The target is NF-kappa-B inhibitor cactus-like, from Diprion similis.

Target sequence, possibly one domain of the protein: MITSDPVINGLVAYFNYFIKMEKSAFEDLFKRDRETGETIFHELAECGALRVLYRIHERTSGAFVNLIQIKNYRGELCTHVAARCHSGIRAINLIEILVLMGADVNERESCGGETVLHTTVFKRDYELAEWLCKHPQINLDARNYGRLTAFQI

Starting minibinder: MLKNLTNDQKDIVQLYVVGNTPNIVEVLAFLYDKSEEEIEKIIEEFDEYRERYGEDGPAYDEIFYGR

Every structure and outcome here is a computed prediction, not a laboratory measurement.

Q: With Phe30 to Arg, Leu31 to Met and Phe64 to Tyr, would the binder hold the target more firmly?

A: No, far less firmly in the prediction, so the starting design remains the running best. In the binder's second helix, Phe30 lies against target Met21, Phe26 and Arg59, and Leu31 against target Ile56 and Arg59. Binder Phe64 only grazes the target. The variant cannot be placed reliably, perhaps because Arg30 brings positive charge to a greasy patch beside an arginine.

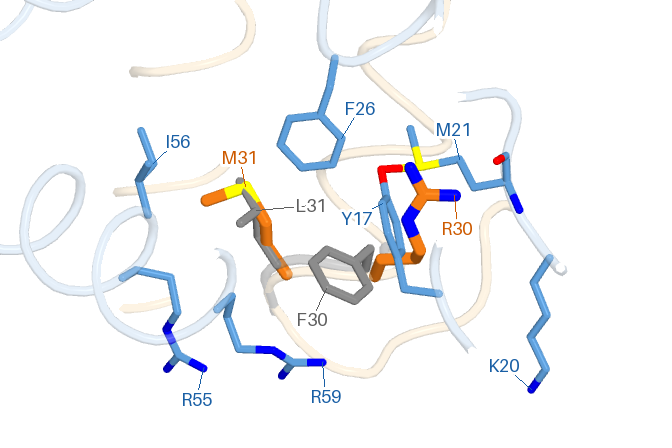
Phe30 to Arg and Leu31 to Met on the earlier pose, old side chains gray and new orange, with target residues including Phe26 and Arg59 in blue. Only one of the repeated predictions is pictured each time, with dashes for its possible hydrogen bonds; the description keeps to bonds found in a majority of the models.

Q: Gln9 to Glu, Asn23 to Gly and Phe30 to Tyr: keep or toss?

A: Keep; predicted binding improves, and this becomes the running best. Binder Tyr30 stays against target Phe26 and Arg59 and adds a hydrogen bond to that arginine's backbone. Binder Gly23 loosens a contact with target Ala25, and position 9 has no steady partner. A ring with an added hydroxyl is the likeliest help, though the round does not isolate it.

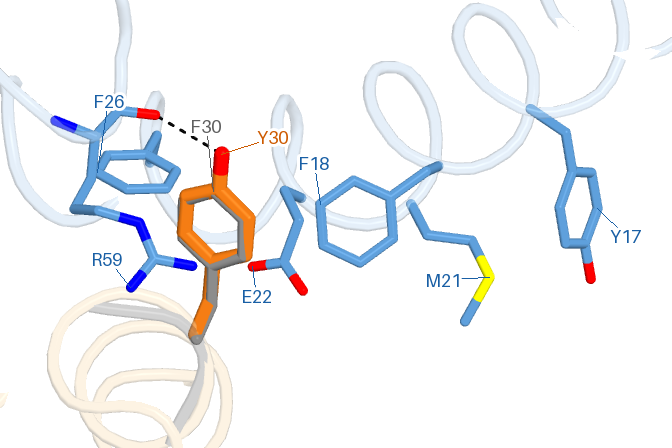
Phe30 to Tyr beside target Phe18, Phe26 and Arg59.

Q: Would you expect Asn7 to Phe, Gln14 to Phe, Tyr32 to Arg and Phe64 to Gly to help the binder engage?

A: No, they are predicted to hinder it greatly, and we drop them. Binder Asn7 rests on target Arg51, Gln14 on target Cys47 and Ala49, and Tyr32 on target Arg55. The variant has no trustworthy pose, so we can only suspect crowding at position 14 or charge repulsion at 32.

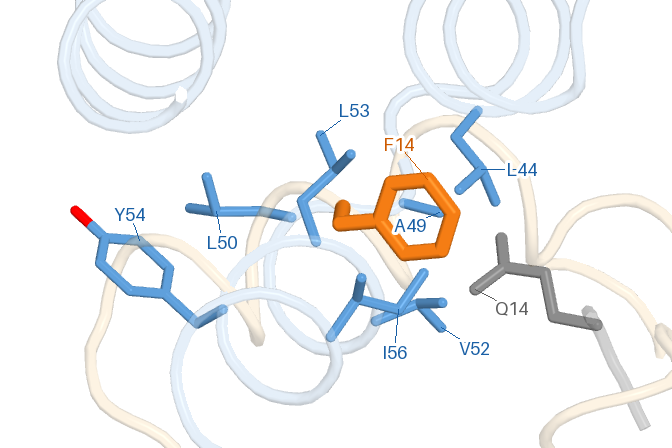
Gln14 to Phe, overlaid on the earlier pose near target Leu44, Ala49 and Val52.

Q: Would Asn7 to Leu, Gln14 to Leu, Asp61 to Gln and Arg67 to Gln give a firmer hold?

A: Yes, the modelled hold is firmer, and all four join the running best. In the binder's first helix, Leu7 still meets target Arg51, and Leu14 meets target Ala49. Leucine plausibly suits both an arginine's carbon stem and an alanine's methyl group. The binder's terminal Gln67 also gains a backbone hydrogen bond to target Arg90, while position 61 makes no lasting contact.

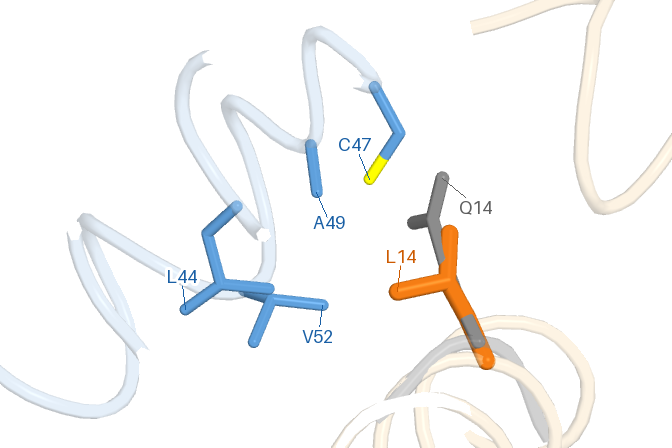
Gln14 to Leu near target Cys47 and Ala49.

Q: Leu2 to Met, Val13 to Ile, Gly19 to Ala and Ala59 to Ile: keep or toss?

A: Keep; computed binding improves, giving a new running best. The contacts explain little. Of the four binder positions, only 19 reaches the target, brushing its Leu29 and Ile40 before and after. Alanine may steady the first helix better than glycine, and binder Leu31 gains a backbone hydrogen bond to target Arg59.

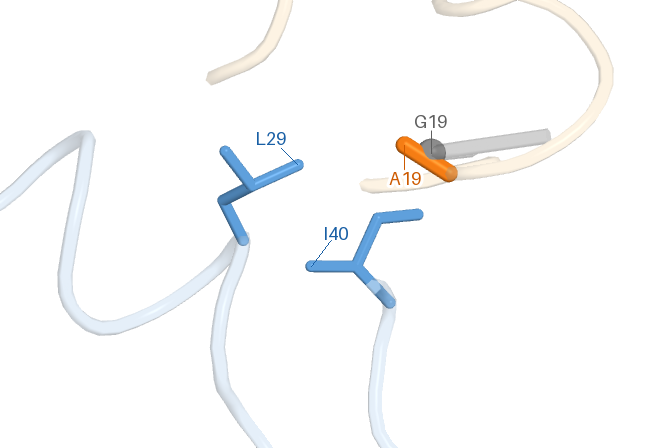
Gly19 to Ala beside target Leu29 and Ile40.

Q: Should Leu7 to Ala, Leu31 to Tyr and Asp33 to Asn help engagement?

A: No, predicted engagement falls sharply, so the running best stands. Binder Tyr31 keeps leucine's packing partners and adds a hydrogen bond to target Thr60, but loses the backbone bond to target Arg59. Binder Asn33 gives up the salt bridge to that arginine, and Ala7 scarcely reaches target Arg51. These losses may outweigh the new bond.

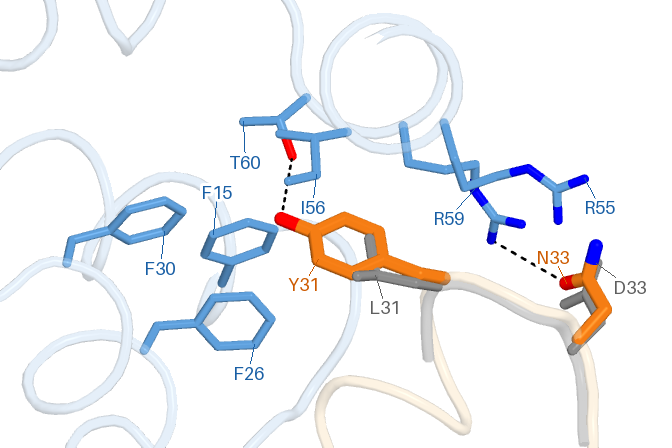
Leu31 to Tyr and Asp33 to Asn near target Ile56, Arg59 and Thr60.

Q: Given Asp8 to Glu, Ile24 to Thr, Tyr32 to Phe and Gln67 to Arg, would the binder grip more firmly?

A: No, the predicted grip is weaker, and we leave them behind. Binder Glu8 preserves the salt bridge to target Arg55, Phe32 still leans on it, and positions 24 and 67 lose only glancing contacts. The cost may be indirect: target Arg59 loses its backbone bond from binder Leu31 and its salt bridge with binder Asp33.

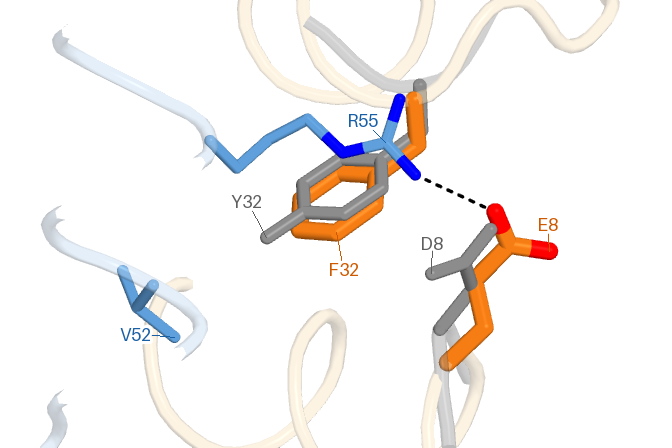
Tyr32 to Phe and Asp8 to Glu beside target Val52 and Arg55.

Q: Asp8 to Phe, Val18 to Ala, Glu26 to Met and Tyr30 to Met: keep or toss?

A: Toss; predicted binding worsens. Binder Phe8 cannot form the salt bridge to target Arg55, and Ala18 hardly reaches target Glu43. Binder Met30 loses tyrosine's packing on target Arg59 and the bond to that residue's backbone. New packing by binder Met26 against target Met21 and Glu22 apparently fails to compensate.

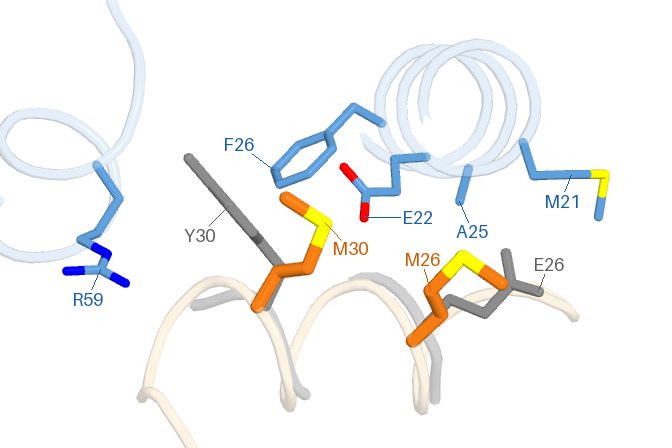
Tyr30 to Met and Glu26 to Met near target Met21, Glu22 and Arg59.

Q: Would you expect Asp8 to Glu, Leu14 to Phe, Glu26 to Lys and Tyr32 to Leu to help?

A: No, modelled engagement suffers badly, and none is kept. No dependable pose emerges. A ring may be too bulky where binder Leu14 fits against target Cys47 and Ala49, and Leu32 lacks the flat face that tyrosine offers target Arg55. Binder Glu8 leaves the pose intact in an earlier round, making it a weaker suspect.

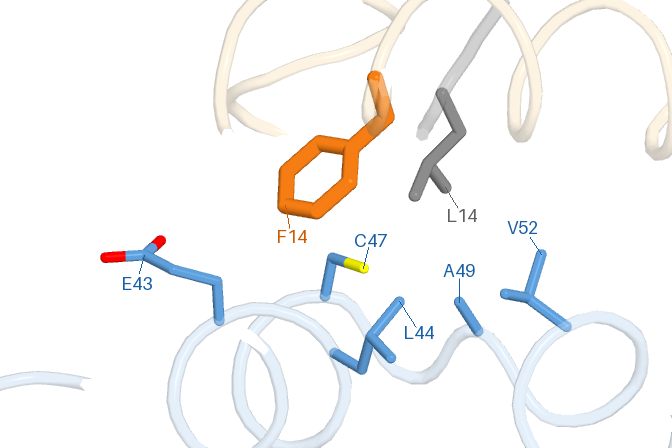
Leu14 to Phe among target Leu44, Cys47 and Ala49.

Q: Would Leu14 to Ala, Ala19 to Ile, Tyr30 to Arg and Gln67 to Glu tighten the hold?

A: No, the computed hold is far weaker, and the running best is unchanged. Again the binder's placement is uncertain. Its Ala14 may be too short to cover target Cys47 and Ala49, while Arg30 replaces the ring against target Phe26 and Arg59 with a potentially repulsive charge.

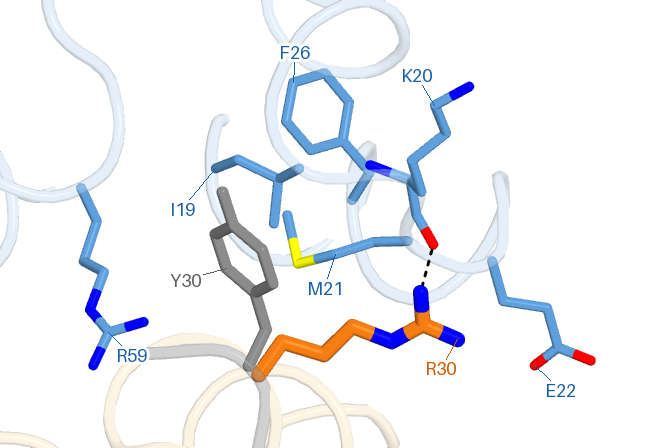
Tyr30 to Arg near target Glu22, Phe26 and Arg59.

Q: Leu14 to Gln, Val27 to Ile, Tyr30 to Lys and Asp33 to Gly: keep or toss?

A: Toss; predicted binding is much worse. Binder Lys30 trades all of tyrosine's contacts for one with target Ala25, Gly33 loses the salt bridge to target Arg59, and Gln14 leaves target Cys47. Binder Ile27 adds a contact with target Leu29, but letting go of the arginine probably matters more.

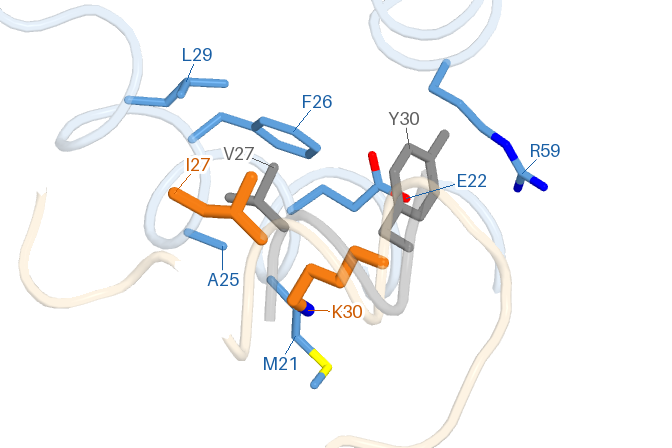
Tyr30 to Lys and Val27 to Ile near target Ala25, Phe26, Leu29 and Arg59.

Q: Should Leu15 to Ala, Pro22 to Lys, Tyr30 to Gln and Tyr32 to His help the binder engage?

A: No, they are expected to hinder it severely, and we discard them. The variant finds no convincing pose. Shortening binder Leu15 could leave a gap against target Ile40 and Val52, just as the tyrosines lying on target Arg55 and Arg59 are replaced. Binder Pro22 has only a faint contact to lose.

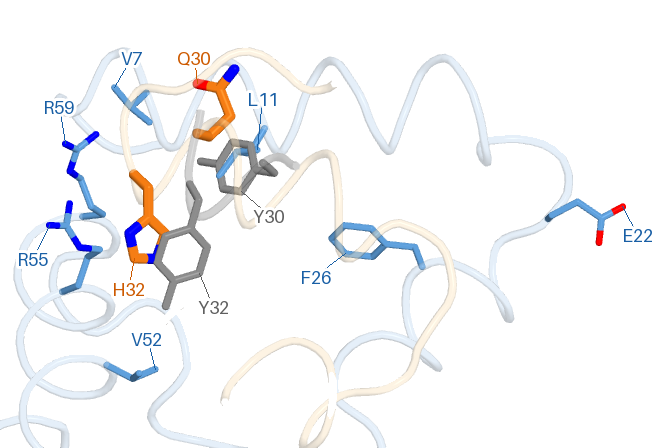
Tyr30 to Gln and Tyr32 to His near target Phe26, Arg55 and Arg59.

Q: With Gly23 to Asn, Tyr30 to His and Leu31 to Trp, would the binder hold on more firmly?

A: No, less firmly by prediction, so we retain the running best. Binder Asn23 gains a hydrogen bond to target Asp28. However, binder His30 shifts to target Met21 and Trp31 toward target Leu29. Both keep their backbone bonds, yet neither now covers target Phe26, which may explain the decline.

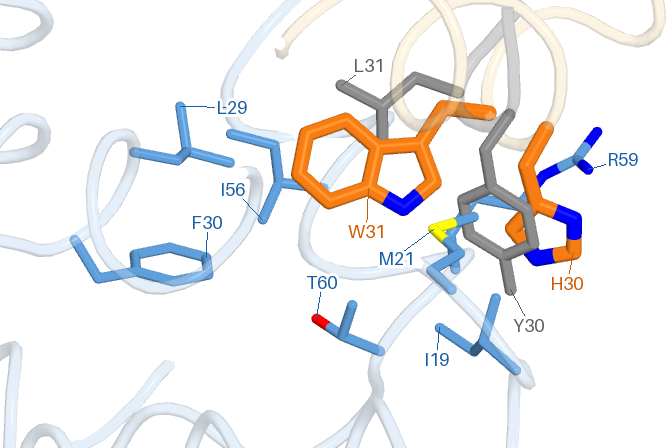
Leu31 to Trp and Tyr30 to His near target Met21, Leu29, Ile56 and Arg59.

Q: Leu7 to Lys, Thr21 to Val, Tyr32 to Arg and Gln67 to Leu: keep or toss?

A: Toss; computed binding drops steeply, with no reliable pose. Binder Lys7 and Arg32 would face target Arg51 and Arg55, so repulsion is a reasonable guess. Binder Val21 also removes a hydroxyl beside target Asp28.

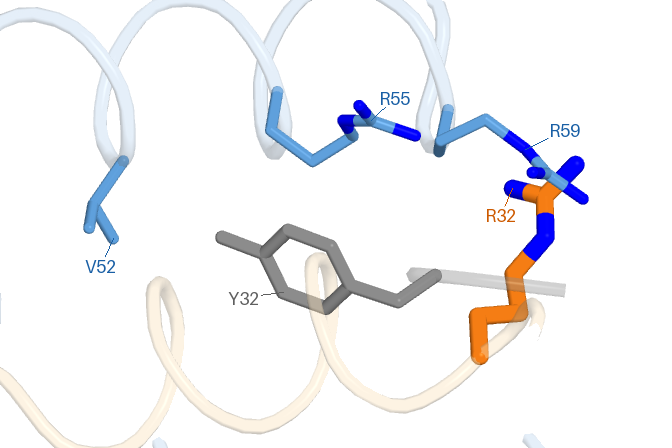
Tyr32 to Arg, superimposed on the earlier pose beside target Val52, Arg55 and Arg59.

Q: Would you expect Ala19 to Val, Leu31 to Met and Asp33 to Asn to aid engagement?

A: No, predicted engagement is far poorer, and they go no further. Binder Val19 packs more fully against target Leu29 and Ile40, but Met31 loses target Phe26 and Arg59. Binder Asn33 offers that arginine a hydrogen bond in place of a salt bridge. Leucine's branched shape and aspartate's charge may both matter.

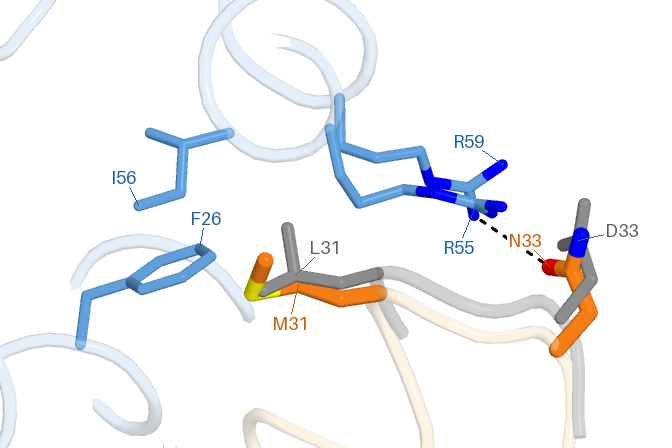
Leu31 to Met and Asp33 to Asn near target Phe26, Arg55, Ile56 and Arg59.

Q: Would Leu7 to Glu, Tyr30 to Lys, Tyr32 to Phe and Gln67 to Arg make the grip firmer?

A: No, the modelled grip is much weaker, and we set them aside. Binder Glu7 gains a salt bridge to target Arg51, and Phe32 stays on target Arg55. But binder Lys30 keeps only its own backbone bond to target Arg59, and the lost aromatic packing probably outweighs the new charge pair.

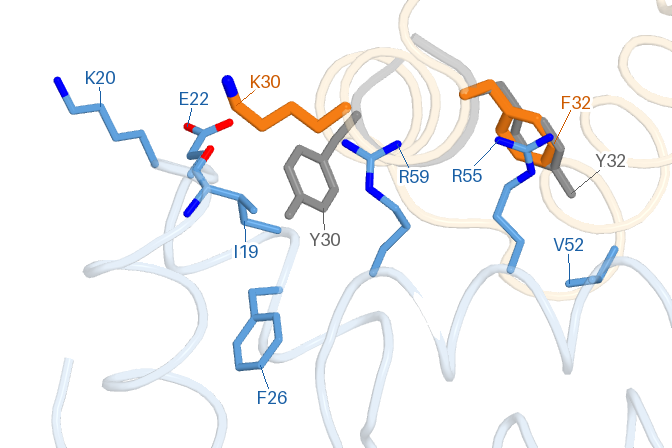
Tyr30 to Lys and Tyr32 to Phe near target Phe26, Arg55 and Arg59.

The best design overall comes from round five, carries the substitutions of rounds two, four and five, and is predicted to bind far better than the start.

Its sequence: MMKNLTLDEKDIILLYVVANTPGIVEVLAYLYDKSEEEIEKIIEEFDEYRERYGEDGPIYQEIFYGQ

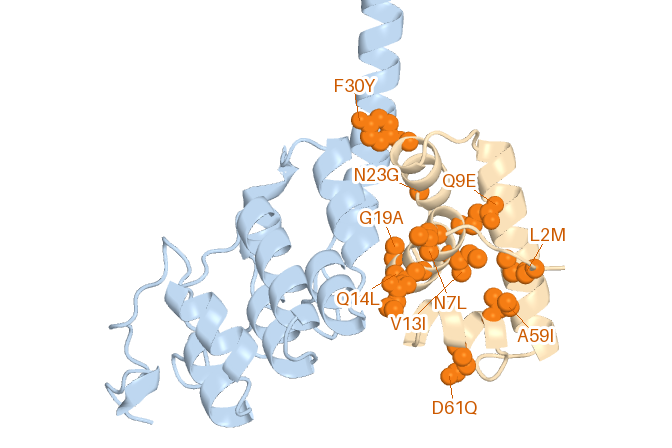
The final complex, with the target pale blue, the binder pale orange and side chains that differ from the start as orange spheres.

What does this target want? Because substitutions come in groups, each preference is an inference. The predictions favor acidic partners for its arginines: binder Asp11 for target Arg51, Asp8 for target Arg55 and Asp33 for target Arg59. Along the binder's first helix they favor leucines, with Leu7 on target Arg51, Leu14 on target Cys47 and Ala49, and Leu15 on target Ile40 and Val52.

In the binder's second helix they favor Val27, Tyr30 and Leu31 around target Phe26, the latter two also hydrogen bonding to target Arg59, and the ring of Tyr32 on target Arg55. They argue against positive charge at binder positions 7, 30 and 32, a bulky ring at 14, replacing Leu31, and removing the charge at 33.